# Editing a minibinder against a hotdog fold thioesterase

The target is a hotdog fold thioesterase from Bacillus aquiflavi.

Target sequence: MGITNDLLNIHDTVNGGVIFSLADIAFAIASNTYDQIAVGINANINFIEAVKLDDQLEATAREISKNQRLGLYHMEVKNKQGQLVATAGGTVYRKKNK

Starting minibinder: DLELRLRRLLRKLSGFREITIKLVNPAPPAGGDESAAEKAAEAPSESFAEAVRLLRRLLRRFRRSGRLRVVILSVSEDRPVFAAEVQ

A model of the two together, with the target as the first chain:
């Protein structure tokens, strides 16, 4: 794959969908920490700072709350300087069977 | 299911050179007992370990113009209890 234009806009910044995908990966992995099938039912993101292609991003996913059926997660995406470039929230529904 | 979802997400990240992913689990509600919280978070669940292995396998199969670096942690409070790094 030699095409990278999908990842940039006119001002050499990273597309918001890419940033959301990073947060979503963290969310998907974090929500699979139990022995139950977890299905994402809600997700949102807020973009705070523009990100350039050569930046280094760190996404964290934190479990806020859970019960037998629901898990709530908060994700943050930060640059190398520790500045928050995006926040996201996600909810999973957990099925009983494996 | 998870594999398919991760494949889709990783395709959107082909332009990034380095990406670090950190996972944080909440500590047990013991409050002032950090030792118990750290111990409870030390061992990842088998489902979490499987997700980390899956992500590592998928990242190795993608040929990308840049390198994607994923650091997956399960931490309680301010300190990671374990780490997995995928490059």
């Amino acid at each position: 794959m030699g095409i990278t234009n999908d990842l940039l806009n006119i001002h050499d910044t990273v597309n918001g969908g890419v940033i959301f995908s990073l947060a979503d990966i963290a969310f998907a992995i974090a929500s699979n920490t139990y022995d139950q099938i977890a299905v994402g039912i809600n997700a949102n993101i807020n973009f705070i700072e523009a990100v350039k292609l050569d930046d280094q991003l760190e996404a964290t996913a934190r479990e806020i709350s859970k019960n037998q059926r629901l898990g709530l997660y908060h994700m943050e995406v930060k640059n190398k300087q520790g500045q928050l470039v995006a926040t996201a929230g996600g909810t999973v529904y957990r099925k009983k069977n494996k | 299911d998870l594999e398919l979802r991760l494949r889709r997400l990783l395709r959107k990240l082909s332009g990034f050179r380095e990406i670090t992913i950190k996972l944080v689990n909440p500590a047990p509600p013991a409050g002032g007992d950090e030792s118990a919280a750290e111990k409870a978070a030390e061992a990842p669940s088998e489902s979490f370990a499987e997700a980390v292995r899956l992500l590592r396998r998928l990242l190795r199969r993608f040929r990308r113009s840049g390198r994607l670096r994923v650091v997956i942690l399960s931490v309680s409070e301010d300190r990671p209890v374990f780490a997995a790094e995928v490059q």

All structures and binding outcomes here are computed predictions, not laboratory measurements.

## S14F and P26R

The first candidate changes two binder loop residues, Ser14 and Pro26. The starting design, our parent, has no reliable docking position, so neither has contacts to assign. Of the two designs, the parent is the better predicted binder. The candidate also fails to settle on the target, leaving no contacts to explain the drop.

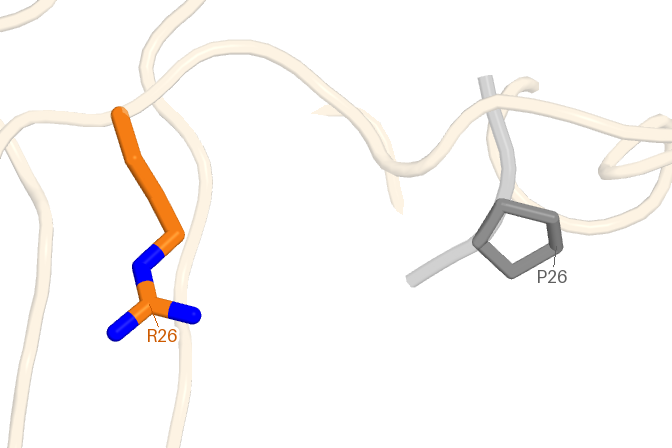
P26R, with the old binder laid onto the new pose, the old side chain gray and the new one orange; target residues would be blue, but none is close enough to draw. Only one of the repeated predictions is pictured each time, with dashes for its possible hydrogen bonds; some don't hold up in repeat predictions, and the text doesn't count them.

## L23M, V24H and S47T

Leu23 and Val24 sit in the binder's first strand and Ser47 in its second helix, all without known partners. The bottom line is poorer predicted binding. Placement remains uncertain. Histidine suits a strand less well than valine, but that is only a guess at the cause.

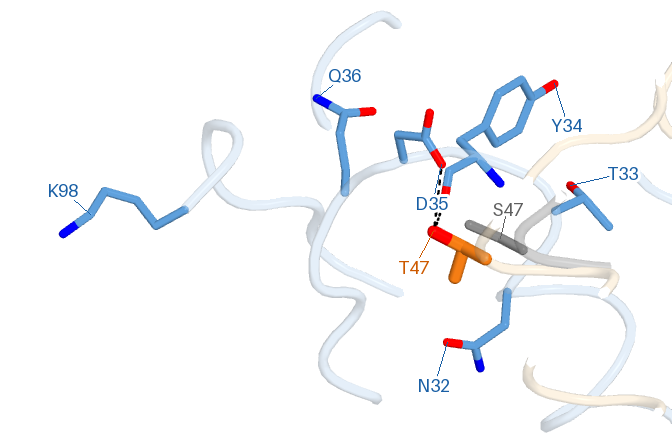
S47T, near target Asn32, Thr33, Tyr34 and Asp35.

## L2F and L23A

This candidate enlarges Leu2, in the binder's first helix, and trims Leu23 in the strand, again with no established contacts. Modelled recognition of the target is poorer than in the parent. No dependable pose emerges. Alanine offers less hydrophobic surface to bury, though either edit could be responsible.

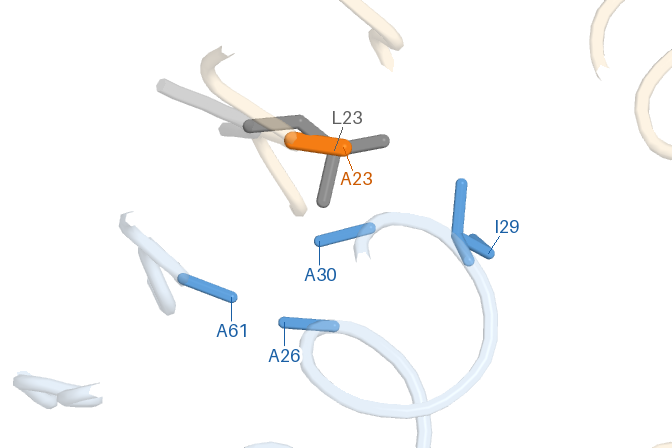
L23A, near target Ala26, Ile29, Ala30 and Ala61.

## L6I and L9N

Two leucines of the binder's first helix, neither with an assigned partner, become isoleucine and asparagine. Adding these edits should leave binding about the same. The model does now offer contacts: Ile6 grazes target Ile29, while Asn9 hydrogen-bonds to target Ser21 and Asp24 and rests against Ser21 and Ile25. Why these bring no net gain is unclear. The parent stays.

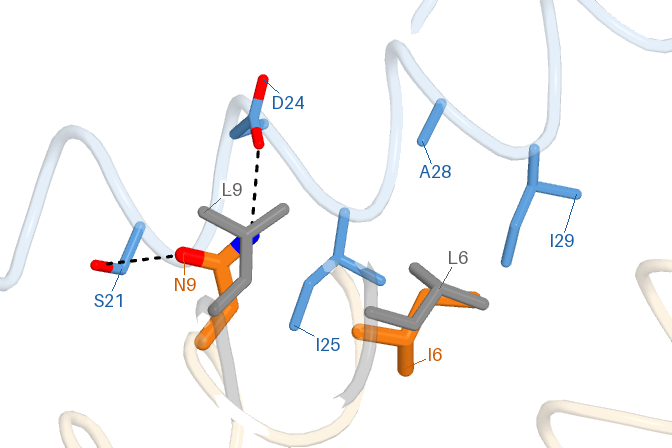
L9N and L6I, with target Ser21, Asp24, Ile25, Ala28 and Ile29.

## L9A and K22Q

Here the binder's Leu9 shrinks to alanine and Lys22, in the first strand, loses its charge. The parent still gives no trustworthy contacts for either. The pair renders the binder less sticky toward the target in the prediction. The candidate has no convincing pose either, so the structure supplies no reason.

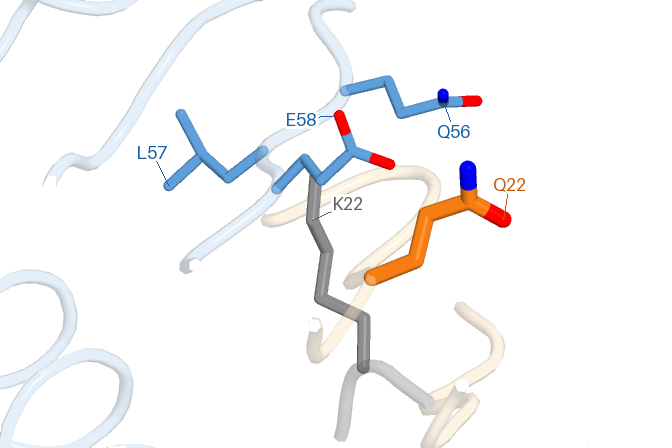
K22Q, with the old binder laid onto the new pose, near target Gln56, Leu57 and Glu58.

## P44K and S47R

Pro44 and Ser47, about a turn apart in the binder's second helix and without known contacts, both become long and basic. Between parent and candidate, the candidate is by far the better predicted binder.

The binder now docks convincingly. Lys44 hydrogen-bonds to target Thr33 and Tyr34, and both new side chains lie against Thr33. Their reach and hydrogen-bond donors probably suit this polar loop, and removing proline may steady the helix, though the two contributions cannot be separated. This candidate becomes the parent.

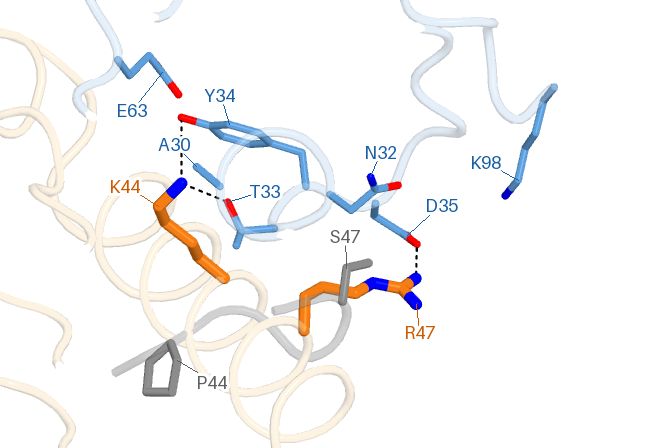
S47R and P44K, with target Asn32, Thr33, Tyr34, Asp35 and Glu63.

## L9H, R47F and A51G

The binder's Leu9 lies against target Ser21, Asp24 and Ile25. In its second helix, Arg47 touches target Thr33 and Ala51 touches target Ile29. The net result of these edits is much poorer predicted binding, and the defined pose disappears. Phenylalanine removes a charge beside the polar loop, glycine gives up packing and helix stability, and histidine may fit awkwardly; any could contribute.

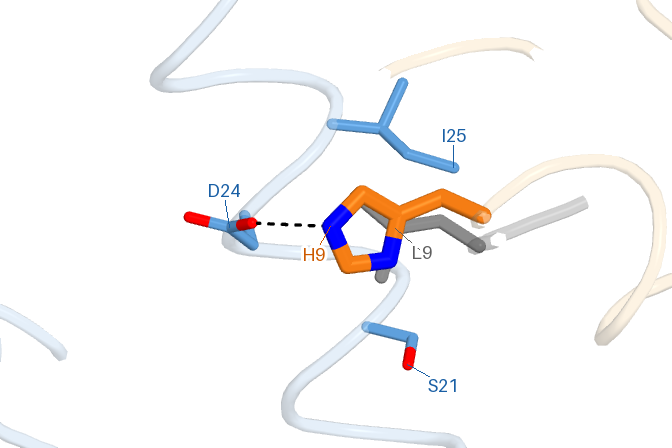
L9H, near target Ser21, Asp24 and Ile25.

## I19V and K22F

Both edits fall in the binder's first strand. Ile19 contacts target Leu22. Lys22 lies across target Glu58 and Thr60, while its backbone hydrogen-bonds to target Ala59 and Ala61, pairing the two proteins strand to strand. Predicted recognition is far poorer than the parent's, with no reliable docking. Valine may fall short of target Leu22, and phenylalanine cannot complement acidic Glu58 as lysine can.

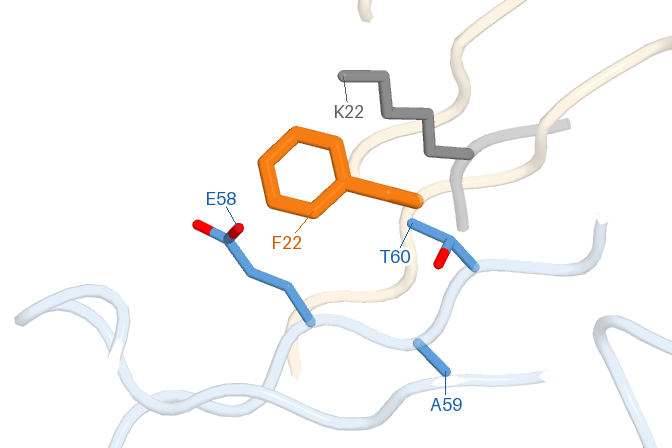
K22F, near target Glu58, Ala59 and Thr60.

## K12L and K44T

Lys12, in the binder's first helix, only brushes target Val18 and Ser21, whereas Lys44 hydrogen-bonds to target Thr33 and Tyr34. Replacing both should make binding weaker. Leu12 settles against target Ser21, but Thr44 makes only glancing contact with Thr33, and the hydrogen bonds are gone. Threonine is probably too short to reach, although losing the charge at binder position 12 may also matter.

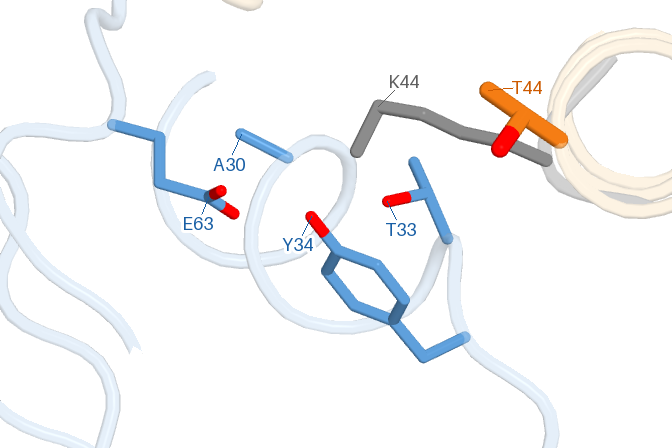
K44T, with target Ala30, Thr33, Tyr34 and Glu63.

## L6P and L13A

In the binder's first helix, Leu6 rests on target Ile25, and Leu13 on target Leu22 and Ile25. These edits make the modelled binder far less sticky, and it loses its defined position. Proline likely disrupts the helix, while alanine removes much of the side chain that covers this hydrophobic patch.

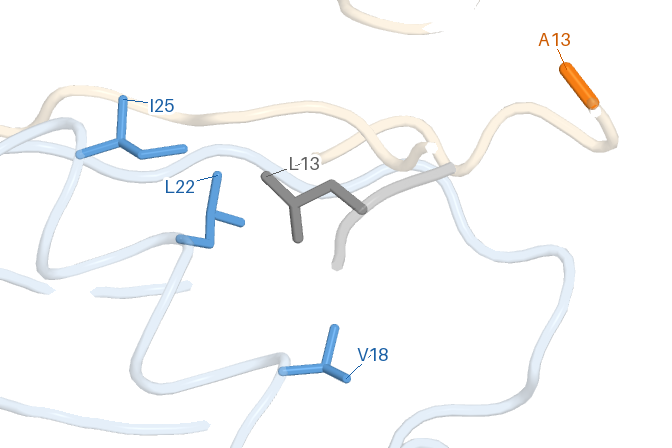
L13A, with the variant laid onto the earlier design's pose, near target Val18, Leu22 and Ile25.

## L9N and G15Q

The binder's Leu9 touches target Ser21, Asp24 and Ile25 without hydrogen bonding, and Gly15, in the loop after the first helix, skims target Leu53. Of the two designs, the candidate is predicted to bind much better.

Asn9 keeps all three neighbors and adds hydrogen bonds to target Ser21 and Asp24, while Gln15 just brushes target Val18. An amide plausibly suits this polar spot better than leucine. Still, L9N made the same bonds without a gain when paired with L6I on the starting design, so the background or the accompanying edit matters too. Both edits pass into the new parent.

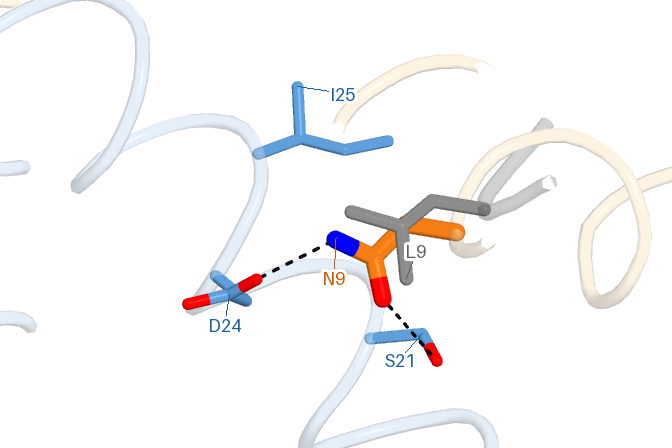
L9N, with target Ser21, Asp24 and Ile25.

## F16A, I19L and I21V

The binder's loop residue Phe16 sits against target Val14, Val18 and Leu57. Along the strand, Ile19 meets target Leu22, and Ile21 meets target Ile25 and Ala26. The upshot is far poorer predicted binding, with no secure pose. All three replacements are nonpolar, so size and shape are the likely issue. Losing the phenyl ring is the biggest change, but its effect is not isolated.

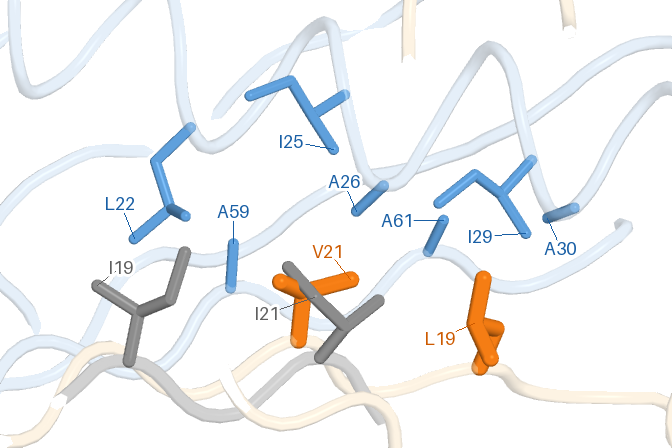
I21V and I19L, near target Leu22, Ile25, Ala26 and Ala59.

## K12E and E18D

In this parent, the binder's Lys12 rests against target Ser21, and Glu18, in the first strand, lightly touches target Gln56 and Leu57. The candidate's computed recognition of the target is much poorer.

Glu12 still meets target Ser21, and Asp18 lies against target Gln56. Binder Arg5 and Leu13 gain contacts, but Lys22 loses its backbone bond to target Ala61, and Leu23 leaves target Ala30. The strand pairing appears to loosen, perhaps because aspartate is a poor strand former. Reversing the charge near target Asp12 could also cost something.

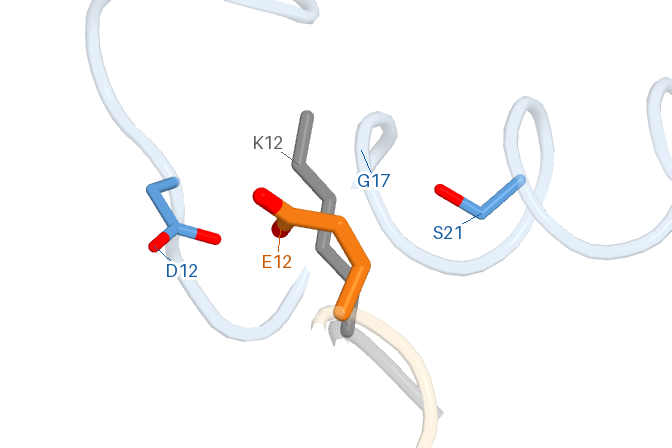
K12E, with target Asp12, Gly17 and Ser21.

## R17T and S76A

Neither Arg17, in a binder loop, nor Ser76, in its second strand, makes persistent contact with the target. Adding these edits is expected to make binding much weaker. Thr17 grazes target Leu53 and Ala76 touches nothing on the target, while binder Leu13 and Arg47 pick up target Val18 and Asp35, respectively. These contacts do not explain the loss; an effect on the binder's own fold or charge is possible.

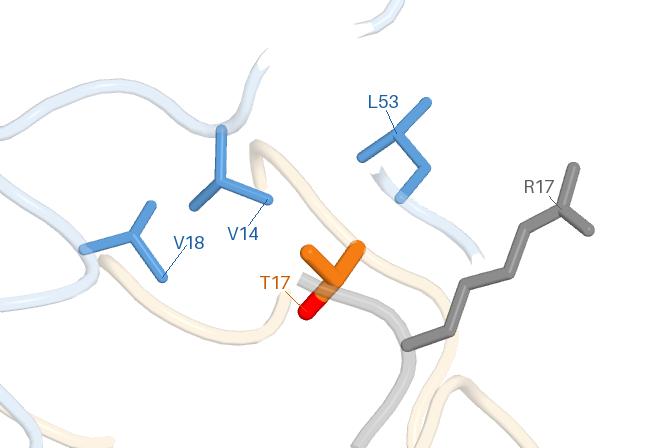
R17T, with the old binder laid onto the new pose, near target Val14, Val18 and Leu53.

## I19S and F48M

The binder's Ile19 contacts target Leu22, and Phe48, in the second helix, covers target Ile29 and Thr33. The edits leave the binder much less sticky in the model, which can no longer place it with confidence. Serine is small and polar for a site facing leucine, and flexible methionine may replace a flat ring poorly.

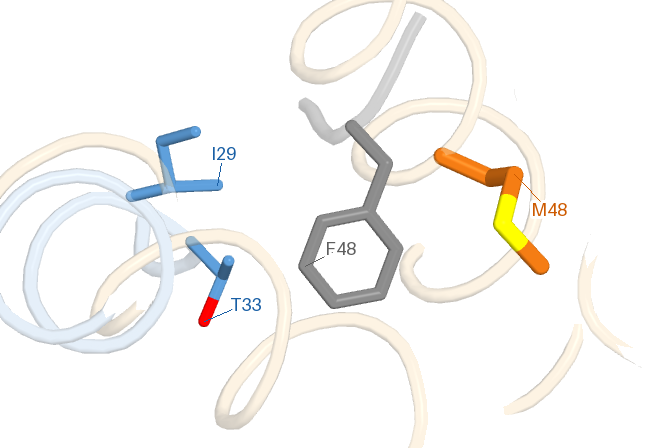
F48M, with the variant laid onto the earlier design's pose, near target Ile29 and Thr33.

## L10M, Q15F and E18D

Leu10, in the binder's first helix, leans on target Ile25. Gln15 has only slight contact with target Val18, as does Glu18 with target Gln56 and Leu57. Here the parent is by far the better predicted binder, and the candidate has no stable placement. Both candidates carrying E18D fare badly, consistent with a weakened strand, but altered packing at binder positions 10 and 15 could contribute.

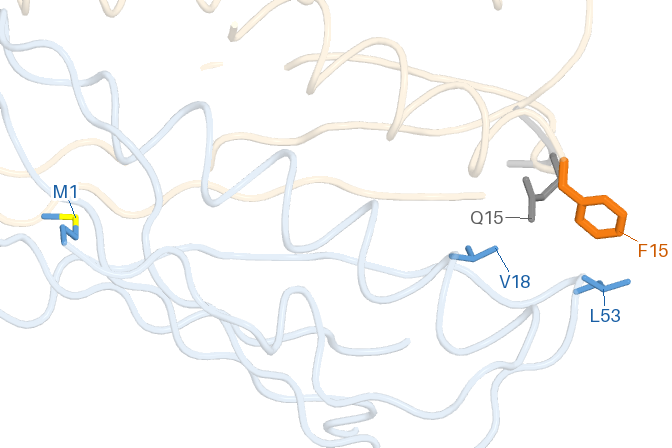
Q15F, near target Met1, Val18 and Leu53.

## N25E, A27L and A51I

Asn25 and Ala27, in the loop after the binder's first strand, have no lasting target contacts. Ala51 touches target Ile29. The bottom line is improved predicted binding.

Glu25 and Leu27 also stay clear of the target, while Ile51 keeps the contact with Ile29. Binder Arg47 gains target Asp35, but Lys44 loses its hydrogen bond to target Thr33, and Phe48 leaves target Ile29. A larger hydrophobic residue may cover Ile29 better, though the loop edits could help indirectly. All three are kept.

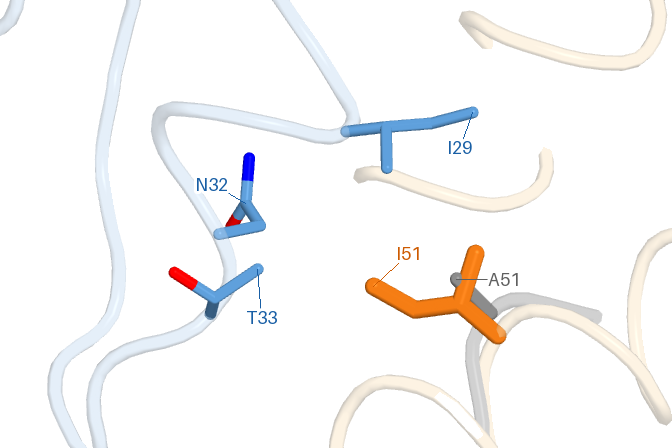
A51I, with target Ile29, Asn32 and Thr33.

## The resulting design

The best design overall carries L9N, G15Q, N25E, A27L, P44K, S47R and A51I. It has a confidently modelled interface and is predicted to bind far better than the starting design.

Final sequence: DLELRLRRNLRKLSQFREITIKLVEPLPPAGGDESAAEKAAEAKSERFAEIVRLLRRLLRRFRRSGRLRVVILSVSEDRPVFAAEVQ

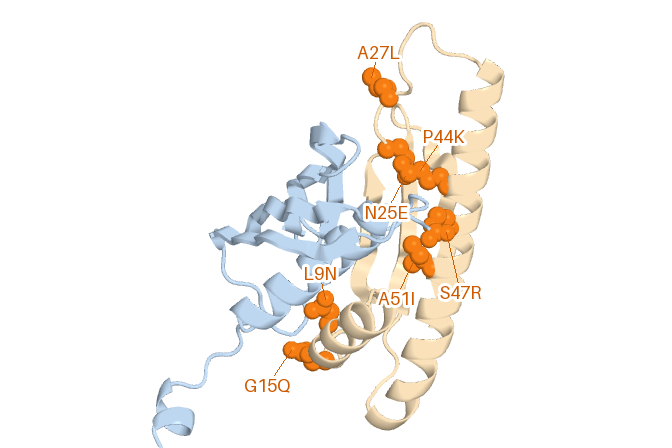
The whole final complex, with the target pale blue, the binder pale orange and side chains that differ from the start as orange spheres.

## What this target wants from a binder

The predictions favor a binder that pairs with the target's strand and covers the neighboring helix. Binder Thr20, Lys22 and Val24 make backbone hydrogen bonds to target Leu57, Ala59 and Ala61. Hydrophobic side chains do the covering: binder Leu6, Leu10 and Ile21 on target Ile25; Leu13 and Ile19 on target Leu22; Phe16 on target Val14, Val18 and Leu57; and Leu23 and Ile51 on target Ile29.

Around that core, the models favor polar partners. Binder Asn9 hydrogen-bonds to target Ser21 and Asp24, and Arg5 forms a salt bridge with Asp24. Long basic residues at binder positions 44 and 47 hydrogen-bond to target Tyr34 and, with Phe48, lie against Thr33.

The predictions argue against shrinking the hydrophobic anchors, replacing Ile19 even conservatively, putting proline or glycine in the contacting helices, shortening Glu18 to aspartate, and giving up the basic residues at binder positions 12, 22, 44 and 47. Because every candidate combines edits, each of these preferences remains an inference.